# Reading a minibinder's interface with nuclear transport factor 2

Our starting design is a 64-residue minibinder with two helices, and it has no reliably modeled seat on its target, nuclear transport factor 2. Every structure here is computed, and every binding outcome is a prediction drawn from those structures rather than a measurement.

Target sequence: MGDKPIWEQIGSSFIQHYYQLFDNDRTQLDAIYIDASCLMWEGQQFQGKAAIVKKLSSLPFQKIQHSITAQDRQPTPHSCIISMVVGQLKADEDPIMGFHQMFLLKNINDAWVCTNDMFRLALHNFG

Starting binder: SPEEEALAEYIEELEDFIRDTKRNIRRLRAKGGKMSKRDRANLAFDEFMLEQLEELLREARAIQ

Folding the sequences together gives this model.
């Protein structure tokens, strides 16, 4: 319990905050990304805060709730934080879907932002 | 003991980071009505993170 490194808590707090913003009002995610940010969404690349938020805002649902199942984190040599998230989401009345998402978090001018983001639905149904 | 020294060091790191986070919150709040949209988002995150850090500090002190 008392052995959690500070970078671990920063990463955990950021990810929790990210999904709260996403689920409540994803247009506010423009404060999370910067012009240098890159998103890969289901194999499609979006570059820059404006393109990323436009993509996320255009997703075809009214309500969504993310549920985190697991997280893994690593610090990097340049004081960034890699976070890998595995979870489930429920969009509108659709069946619950699994997802994976990777974030690279960097502190720029005393603010934590996401510079790299990769998202995939866990679509493999091996039955 | 090595375990007591590690816990004390962890608590000190938490206290330092909380102090830095509080300082950043004060800096952002001092902007008042001149806060940008990004400033307001940064403030919201720092306040959210501060709450979690203070809980960690309480838990660590309870072990000490």
């Amino acid at each position: 319990m008392g052995d959690k490194p500070i970078w671990e808590q920063i990463g955990s707090s950021f990810i929790q905050h990210y999904y709260q913003l996403f689920d409540n009002d994803r247009t506010q995610l423009d404060a999370i990304y910067i012009d240098a940010s890159c998103l890969m969404w289901e194999g499609q690349q979006f570059q820059g805060k404006a393109a990323i938020v436009k993509k996320l805002s255009s997703l075809p649902f009214q309500k969504i709730q993310h549920s985190i199942t697991a997280q893994d984190r690593q610090p990097t040599p340049h004081s960034c934080i890699i976070s890998m998230v595995v979870g489930q989401l429920k969009a509108d009345e659709d069946p619950i879907m699994g997802f994976h998402q990777m974030f690279l978090l960097k502190n720029i001018n005393d603010a934590w932002v996401c510079t790299n983001d990769m998202f995939r639905l866990a679509l493999h149904n091996f039955g | 003991s090595p375990e007591e020294e590690a816990l004390a060091e962890y608590i000190e790191e938490l206290e330092d980071f909380i102090r830095d986070t509080k300082r950043n919150i004060r800096r952002l709040r001092a902007k008042g009505g001149k806060m940008s949209k990004r400033d307001r988002a940064n403030l919201a995150f720092d306040e959210f993170m501060l709450e979690q850090l203070e809980e960690l500090l309480r838990e660590a002190r309870a072990i000490q």

All mutations are in the binder. Each mutant is built from, and compared with, the best design so far, which we call the template.

## 1. Tyr10Phe and Phe45Tyr

Tyr10 sits on helix 1 and Phe45 on helix 2, with no contacts we can assign. Is the binder weaker or stronger with Tyr10Phe and Phe45Tyr?

Prediction: Weaker. One ring loses a hydroxyl and the other gains one, but the pose remains uncertain and their effects cannot be separated.

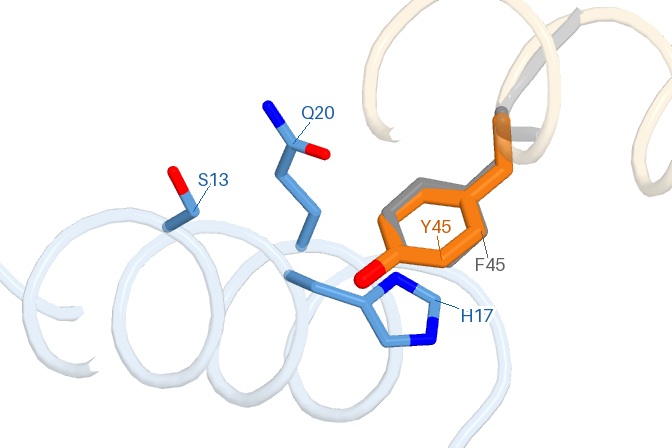
Phe45Tyr, with the old binder laid onto the new pose, the old side chain gray, the new one orange, and target Ser13, His17 and Gln20 blue. Dashes in these pictures mark polar contacts in a single prediction; the text counts only contacts that most of the models share.

## 2. Ala44Glu and Phe48Gln

Ala44 and Phe48 lie a turn apart on helix 2, their partners unknown. Should we expect Ala44Glu with Phe48Gln to keep, gain or lose binding?

Prediction: Likely to lose binding. No dependable pose emerges. Making both residues polar may remove a useful nonpolar surface.

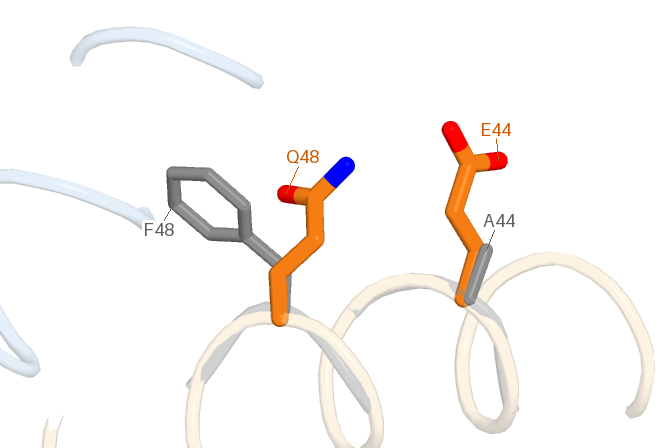
Phe48Gln and Ala44Glu, with the old binder overlaid on the new pose and no target residue close enough to draw.

## 3. Leu53Arg and Leu56Pro

These leucines sit farther along helix 2, also without established contacts. What is the effect of Leu53Arg and Leu56Pro on binding?

Prediction: Negative. The placement stays unresolved. Proline tends to break helices and is a plausible cause, though the new charge could also matter.

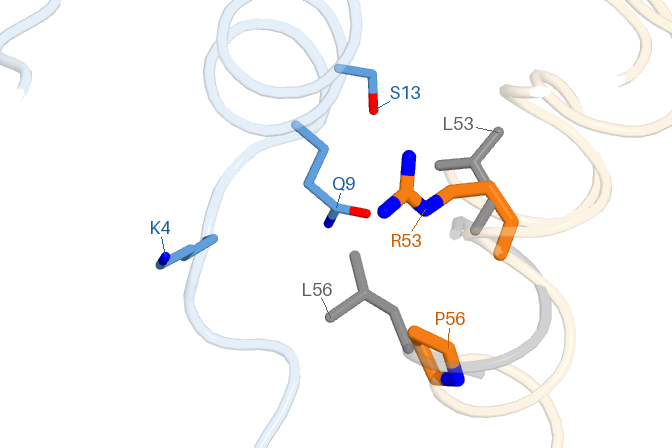
Leu53Arg and Leu56Pro beside target Lys4, Gln9 and Ser13.

## 4. Arg38Val

Arg38 lies near the start of helix 2, with no clear partner. Does Arg38Val make a weaker or a stronger binder?

Prediction: Weaker. A long, positive side chain becomes short and nonpolar, but without a trustworthy pose, contacts cannot explain the loss.

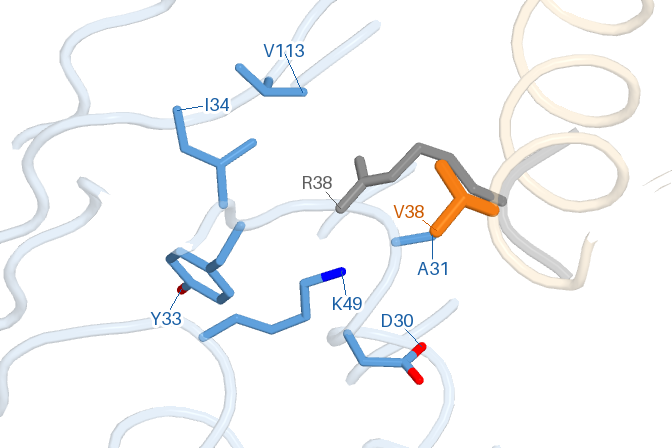
Arg38Val with target Asp30, Ala31, Tyr33, Ile34, Lys49 and Val113.

## 5. Phe17Glu

What Phe17 touches from helix 1 is uncertain. Is Phe17Glu expected to keep, gain or lose binding?

Prediction: Likely to keep it. The template stays. Neither design docks convincingly, so this says little about the ring's value in a well-formed interface.

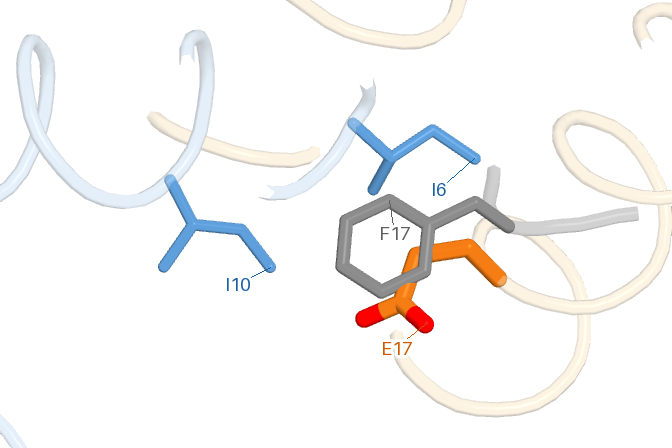
Phe17Glu near target Ile6 and Ile10.

## 6. Ala44Thr and Gln52His

Neither Ala44 nor Gln52, both on helix 2, has a defined target contact. How do Ala44Thr and Gln52His affect binding?

Prediction: Negatively. The pose is still in doubt. Threonine suits helices less well than alanine, but either mutation could be responsible.

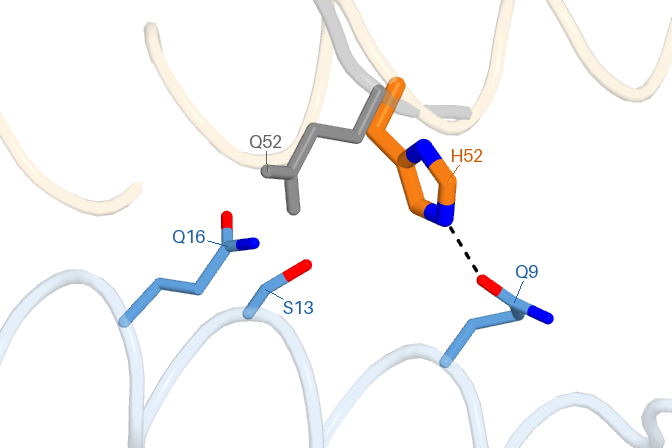
Gln52His with target Gln9, Ser13 and Gln16.

## 7. Met49Ser and Leu53Gln

Met49 and Leu53 are nonpolar neighbors on helix 2, their contacts unresolved. Weaker or stronger: the binder with Met49Ser and Leu53Gln?

Prediction: Weaker. This mutant has no settled placement either. Losing hydrophobic surface might hurt packing against the target or between the binder's own helices.

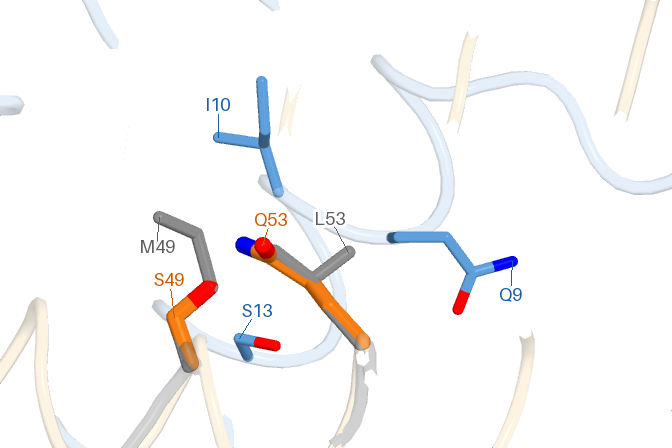
Met49Ser and Leu53Gln beside target Gln9, Ile10 and Ser13.

## 8. Ala41Val

Ala41 carries a single methyl group on helix 2, with no assignable partner. Would Ala41Val keep, gain or lose binding?

Prediction: Likely to gain binding, by a large margin. The binder now takes a well-defined pose, with Val41 nestled against target Leu21, Gln28 and Ala31. Valine's extra methyl groups probably fill a largely nonpolar space that alanine cannot. This mutant becomes the template.

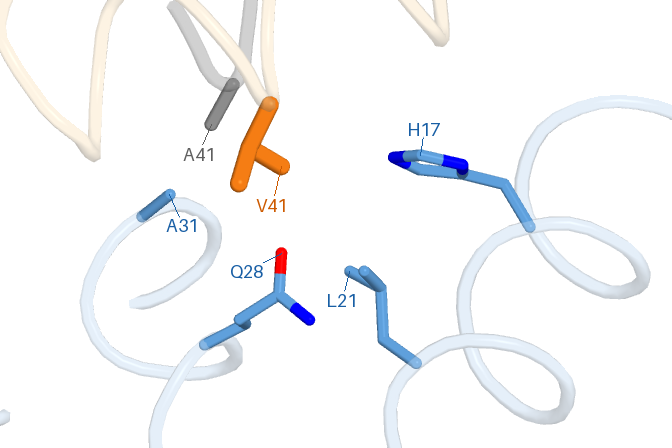
Ala41Val among target His17, Leu21, Gln28 and Ala31.

## 9. Leu7Arg and Phe48Leu

Leu7 on helix 1 makes no consistent target contact, while Phe48 rests on target Ser13 and Gln16. What is the effect of Leu7Arg with Phe48Leu?

Prediction: Positive. Arg7 forms a salt bridge with target Asp3, and Leu48 lies against target Gln16 and His17. Hydrogen bonds also appear from the binder's Val41 backbone to target His17, and from binder Gln52 to target Gln9 and Ser13. The charge pairing may help, or the smaller leucine may let helix 2 settle closer. Both mutations join the template.

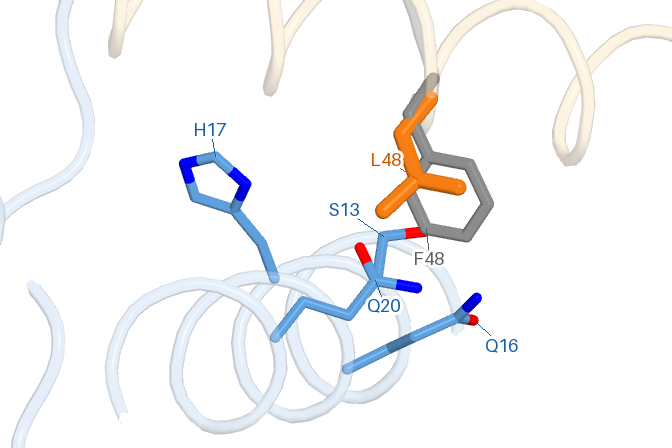
Phe48Leu with target Ser13, Gln16, His17 and Gln20.

## 10. Asn42Glu

Asn42 on helix 2 only grazes target Ala31 and Ala111. Is binding weaker or stronger with Asn42Glu?

Prediction: Much weaker. Glu42 presses against target Ala111, which offers nothing to balance its charge. Partly burying a carboxylate is costly, and neighboring target Asp110 may add repulsion.

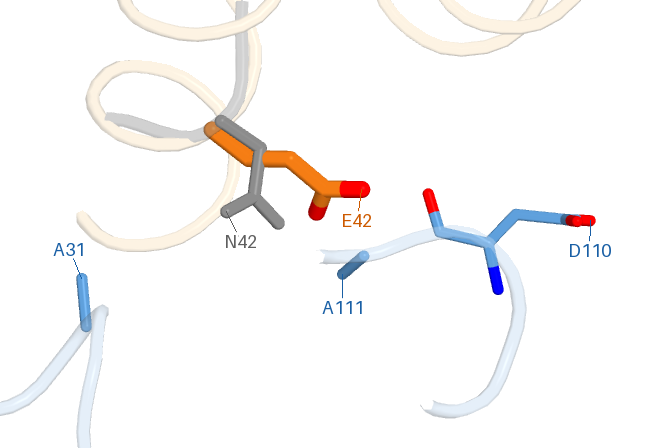
Asn42Glu near target Ala31, Asp110 and Ala111.

## 11. Glu13Met

The binder's Glu13, on helix 1, leans on target Ile6. Should Glu13Met keep, gain or lose binding?

Prediction: Likely to lose binding, and heavily. Methionine is more hydrophobic, yet it hardly reaches target Ile6. That small change in contact does not readily explain so large a drop.

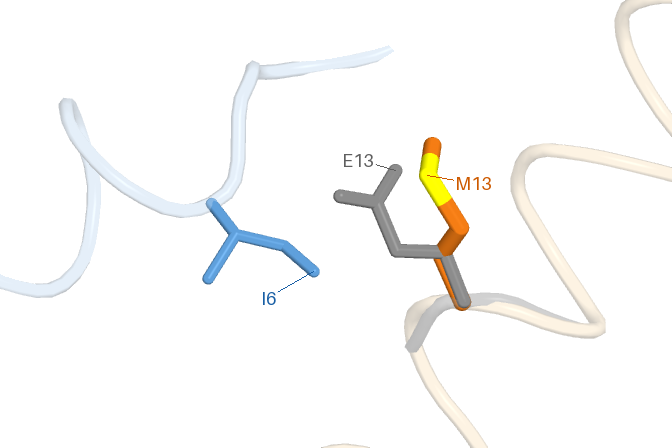
Glu13Met beside target Ile6.

## 12. Asn24Arg and Gln52His

Asn24 on helix 1 hydrogen-bonds to the backbone of target Asp110. Gln52 hydrogen-bonds to target Gln9, Ser13 and Gln16, and also rests against that Gln9. What effect do Asn24Arg and Gln52His have?

Prediction: Neutral. Arg24 trades the backbone bond for packing and a salt bridge with target Asp110. His52 bonds to and lies against target Gln9 and Ser13, but loses the bond to Gln16. Binder Leu48 picks up target Ser13, while binder Leu53 slips off target Gln9. Gains and losses may cancel, and the template is unchanged.

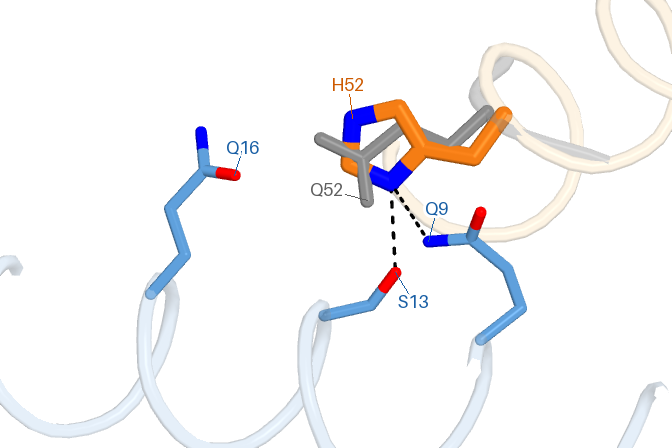
Gln52His alongside target Gln9, Ser13 and Gln16.

## 13. Arg7Leu and Leu56Ala

Arg7 pairs with target Asp3, and Leu56 sits against target Lys4 and Gln9. Weaker or stronger with Arg7Leu and Leu56Ala?

Prediction: Much weaker. Leu7 only brushes target Asp3, and Ala56 scarcely meets target Gln9. Binder Gln52 gains packing against target Ser13 but loses its hydrogen bond to target Gln9. Removing both the salt bridge and the leucine's bulk probably loosens this end of the interface, though we cannot divide the cost between them.

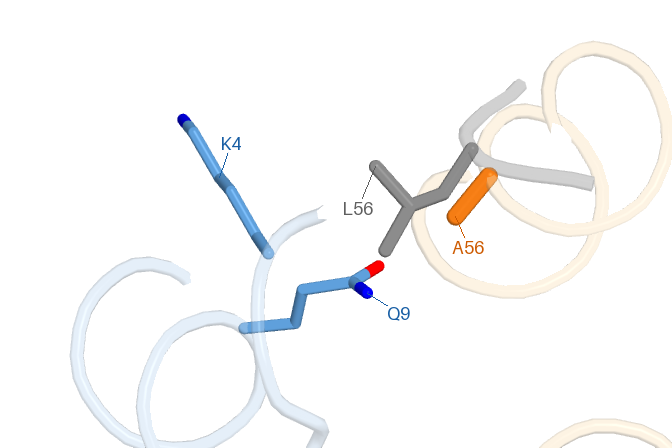
Leu56Ala with target Lys4 and Gln9.

## 14. Phe45Trp

Phe45 fits against target Ser13, Phe14 and His17 on a helix, and target Trp112 on a strand. Is Phe45Trp likely to keep, gain or lose binding?

Prediction: Likely to lose binding, by a wide margin. The binder no longer has a reliable pose. Tryptophan's double ring is probably too large for the space phenylalanine occupies.

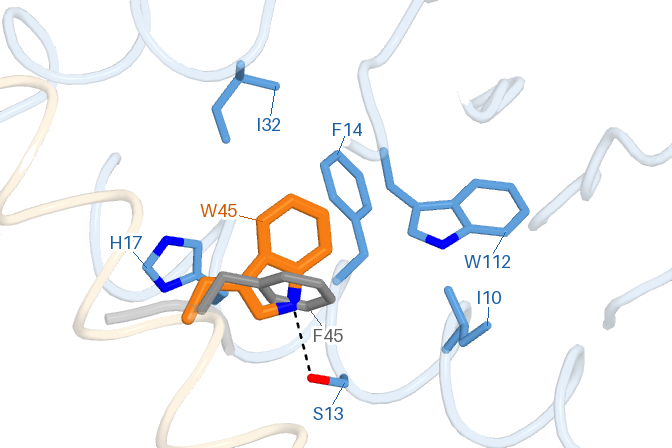
Phe45Trp among target Ile10, Ser13, Phe14, His17, Ile32 and Trp112.

## 15. Asn24Gln and Gln52Glu

Asn24 hydrogen-bonds to the target's Asp110 backbone, and Gln52 to target Gln9, Ser13 and Gln16. What is the effect of Asn24Gln with Gln52Glu?

Prediction: Negative. Both positions lose their hydrogen bonds. Gln24 just skims target Asp110, Glu52 keeps only its packing against target Gln9, and binder Leu48 adds contact with target Ser13. Glutamine may be too long to reproduce asparagine's geometry, and glutamate lacks the amide that lets glutamine donate hydrogen bonds. Either could account for the decline.

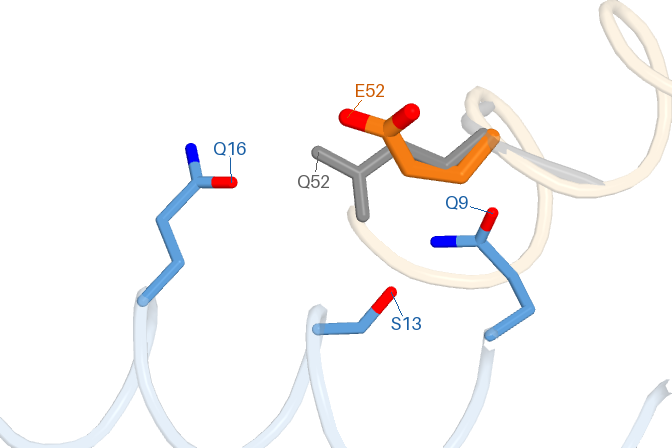
Gln52Glu beside target Gln9, Ser13 and Gln16.

## 16. Met49Leu and Leu53Val

Met49 contacts target Ile10 and Ser13, and Leu53 rests on target Gln9. Do Met49Leu and Leu53Val leave the binder weaker or stronger?

Prediction: Stronger. Leu49 now covers target Gln9 and Ile10, while Val53 makes only glancing contact with that Gln9. Leucine, being less flexible than methionine, may fit here at a lower cost, and the shorter valine may give it room. Neither is tested alone, and both enter the template.

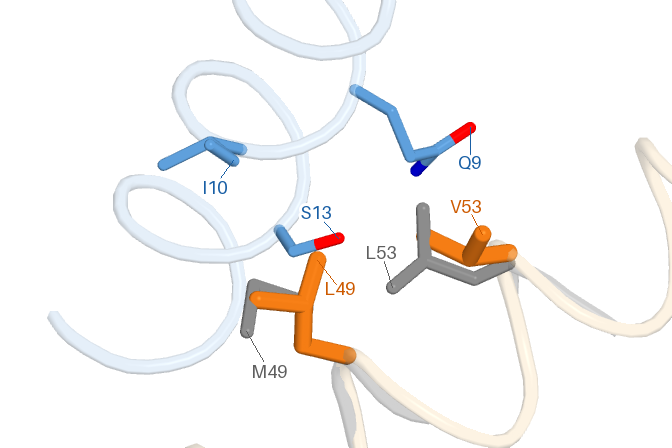
Met49Leu and Leu53Val with target Gln9, Ile10 and Ser13.

## 17. Phe45Ile and Ile63Glu

Phe45 still meets target Ser13, Phe14, His17 and Trp112, while Ile63, at the end of helix 2, grazes target Met1. What effect do Phe45Ile and Ile63Glu have?

Prediction: Negative, strongly so. Ile45 retains only target Phe14 and His17, and Glu63 remains marginal. Binder Leu48 and Leu49 pick up target Ser13, but binder Arg38 loses its hydrogen bond to the target's Asp30 backbone, and binder Gln52 lets go of target Gln9. The contacts suggest that isoleucine underfills the ring's space, though Glu63 may also contribute.

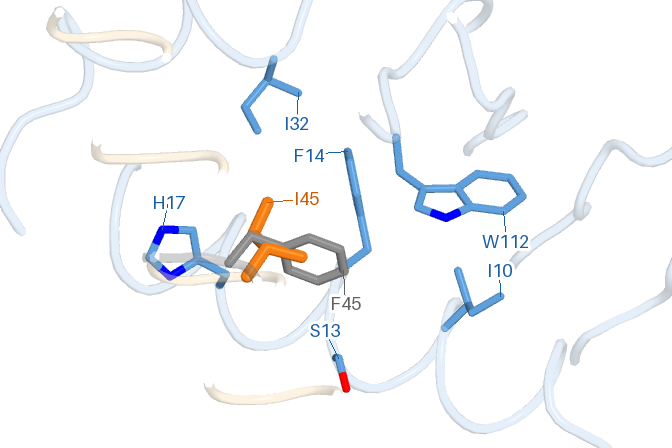
Phe45Ile among target Ile10, Ser13, Phe14, His17, Ile32 and Trp112.

## 18. Asn42Phe and Phe45Met

Asn42 lightly touches target Ala31 and Ala111, and Phe45 spans target Ser13, Phe14, His17 and Trp112. Weaker or stronger: the binder with Asn42Phe and Phe45Met?

Prediction: Weaker. Phe42 lies across target Ala31, Ala111 and Val113, and Met45 keeps the old ring's partners except target Trp112. Binder Leu48 gains target Ser13, while binder Arg38 loses its hydrogen bond to the target's Tyr33 backbone. The added packing may not repay the lost aromatic contact, or Phe42 may itself disturb the fit.

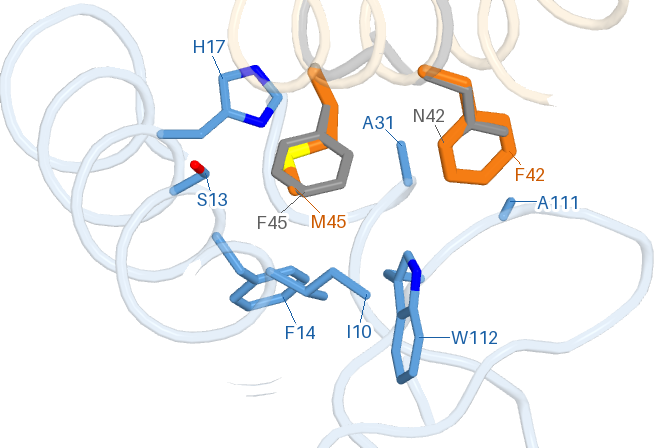
Phe45Met and Asn42Phe with target residues including Phe14, His17, Ala31, Ala111 and Trp112.

## What this target wants from a binder

The best design overall is mutant 16, which carries Leu7Arg, Ala41Val, Phe48Leu, Met49Leu and Leu53Val. It has a confidently modeled interface and is predicted to bind far better than the start.

Final binder: SPEEEARAEYIEELEDFIRDTKRNIRRLRAKGGKMSKRDRVNLAFDELLLEQVEELLREARAIQ

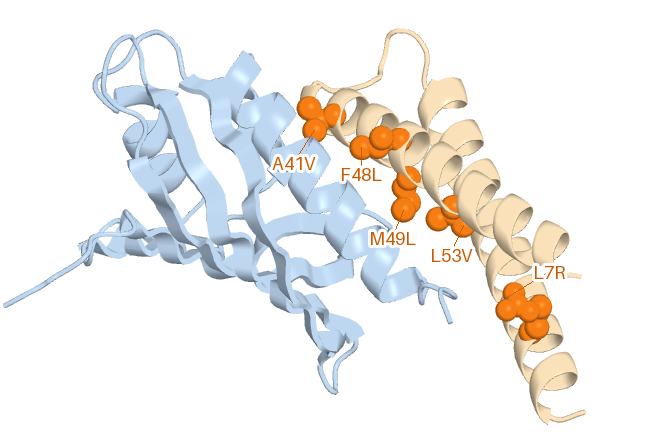
The final complex, with the target pale blue, the binder pale orange and the side chains that differ from the start as orange spheres.

The predictions favor a closely fitted hydrophobic stripe along the binder's helix 2. Valine at position 41, against target Leu21 and Ala31, gives a large predicted gain by itself. Position 45 favors phenylalanine, which reaches target Phe14, His17 and Trp112. Leucines at 48, 49 and 56 extend the stripe past target Gln16, Ile10 and Gln9 to Lys4, though the evidence for each comes from paired mutations.

Polar contacts flank the stripe. Binder Arg38 hydrogen-bonds to the target backbone at Asp30, Ala31 and Tyr33. Position 52 appears to want a side chain that can donate hydrogen bonds, such as glutamine or histidine, facing target Gln9 and Ser13.

On helix 1, binder Tyr10 meets target Asp3 and Lys4, binder Leu14 and Phe17 cover target Ile6, and binder Asn24 and Arg27 engage target Asp110. Arginine at position 7 may help too, although its salt bridge is not among the final model's main contacts.

The predictions argue against glutamate at binder position 42, methionine at 13, valine at 38 and tryptophan at 45. Less directly, paired mutations also warn against tyrosine, isoleucine or methionine at 45, glutamate at 52, alanine or proline at 56, and polar replacements along the hydrophobic stripe.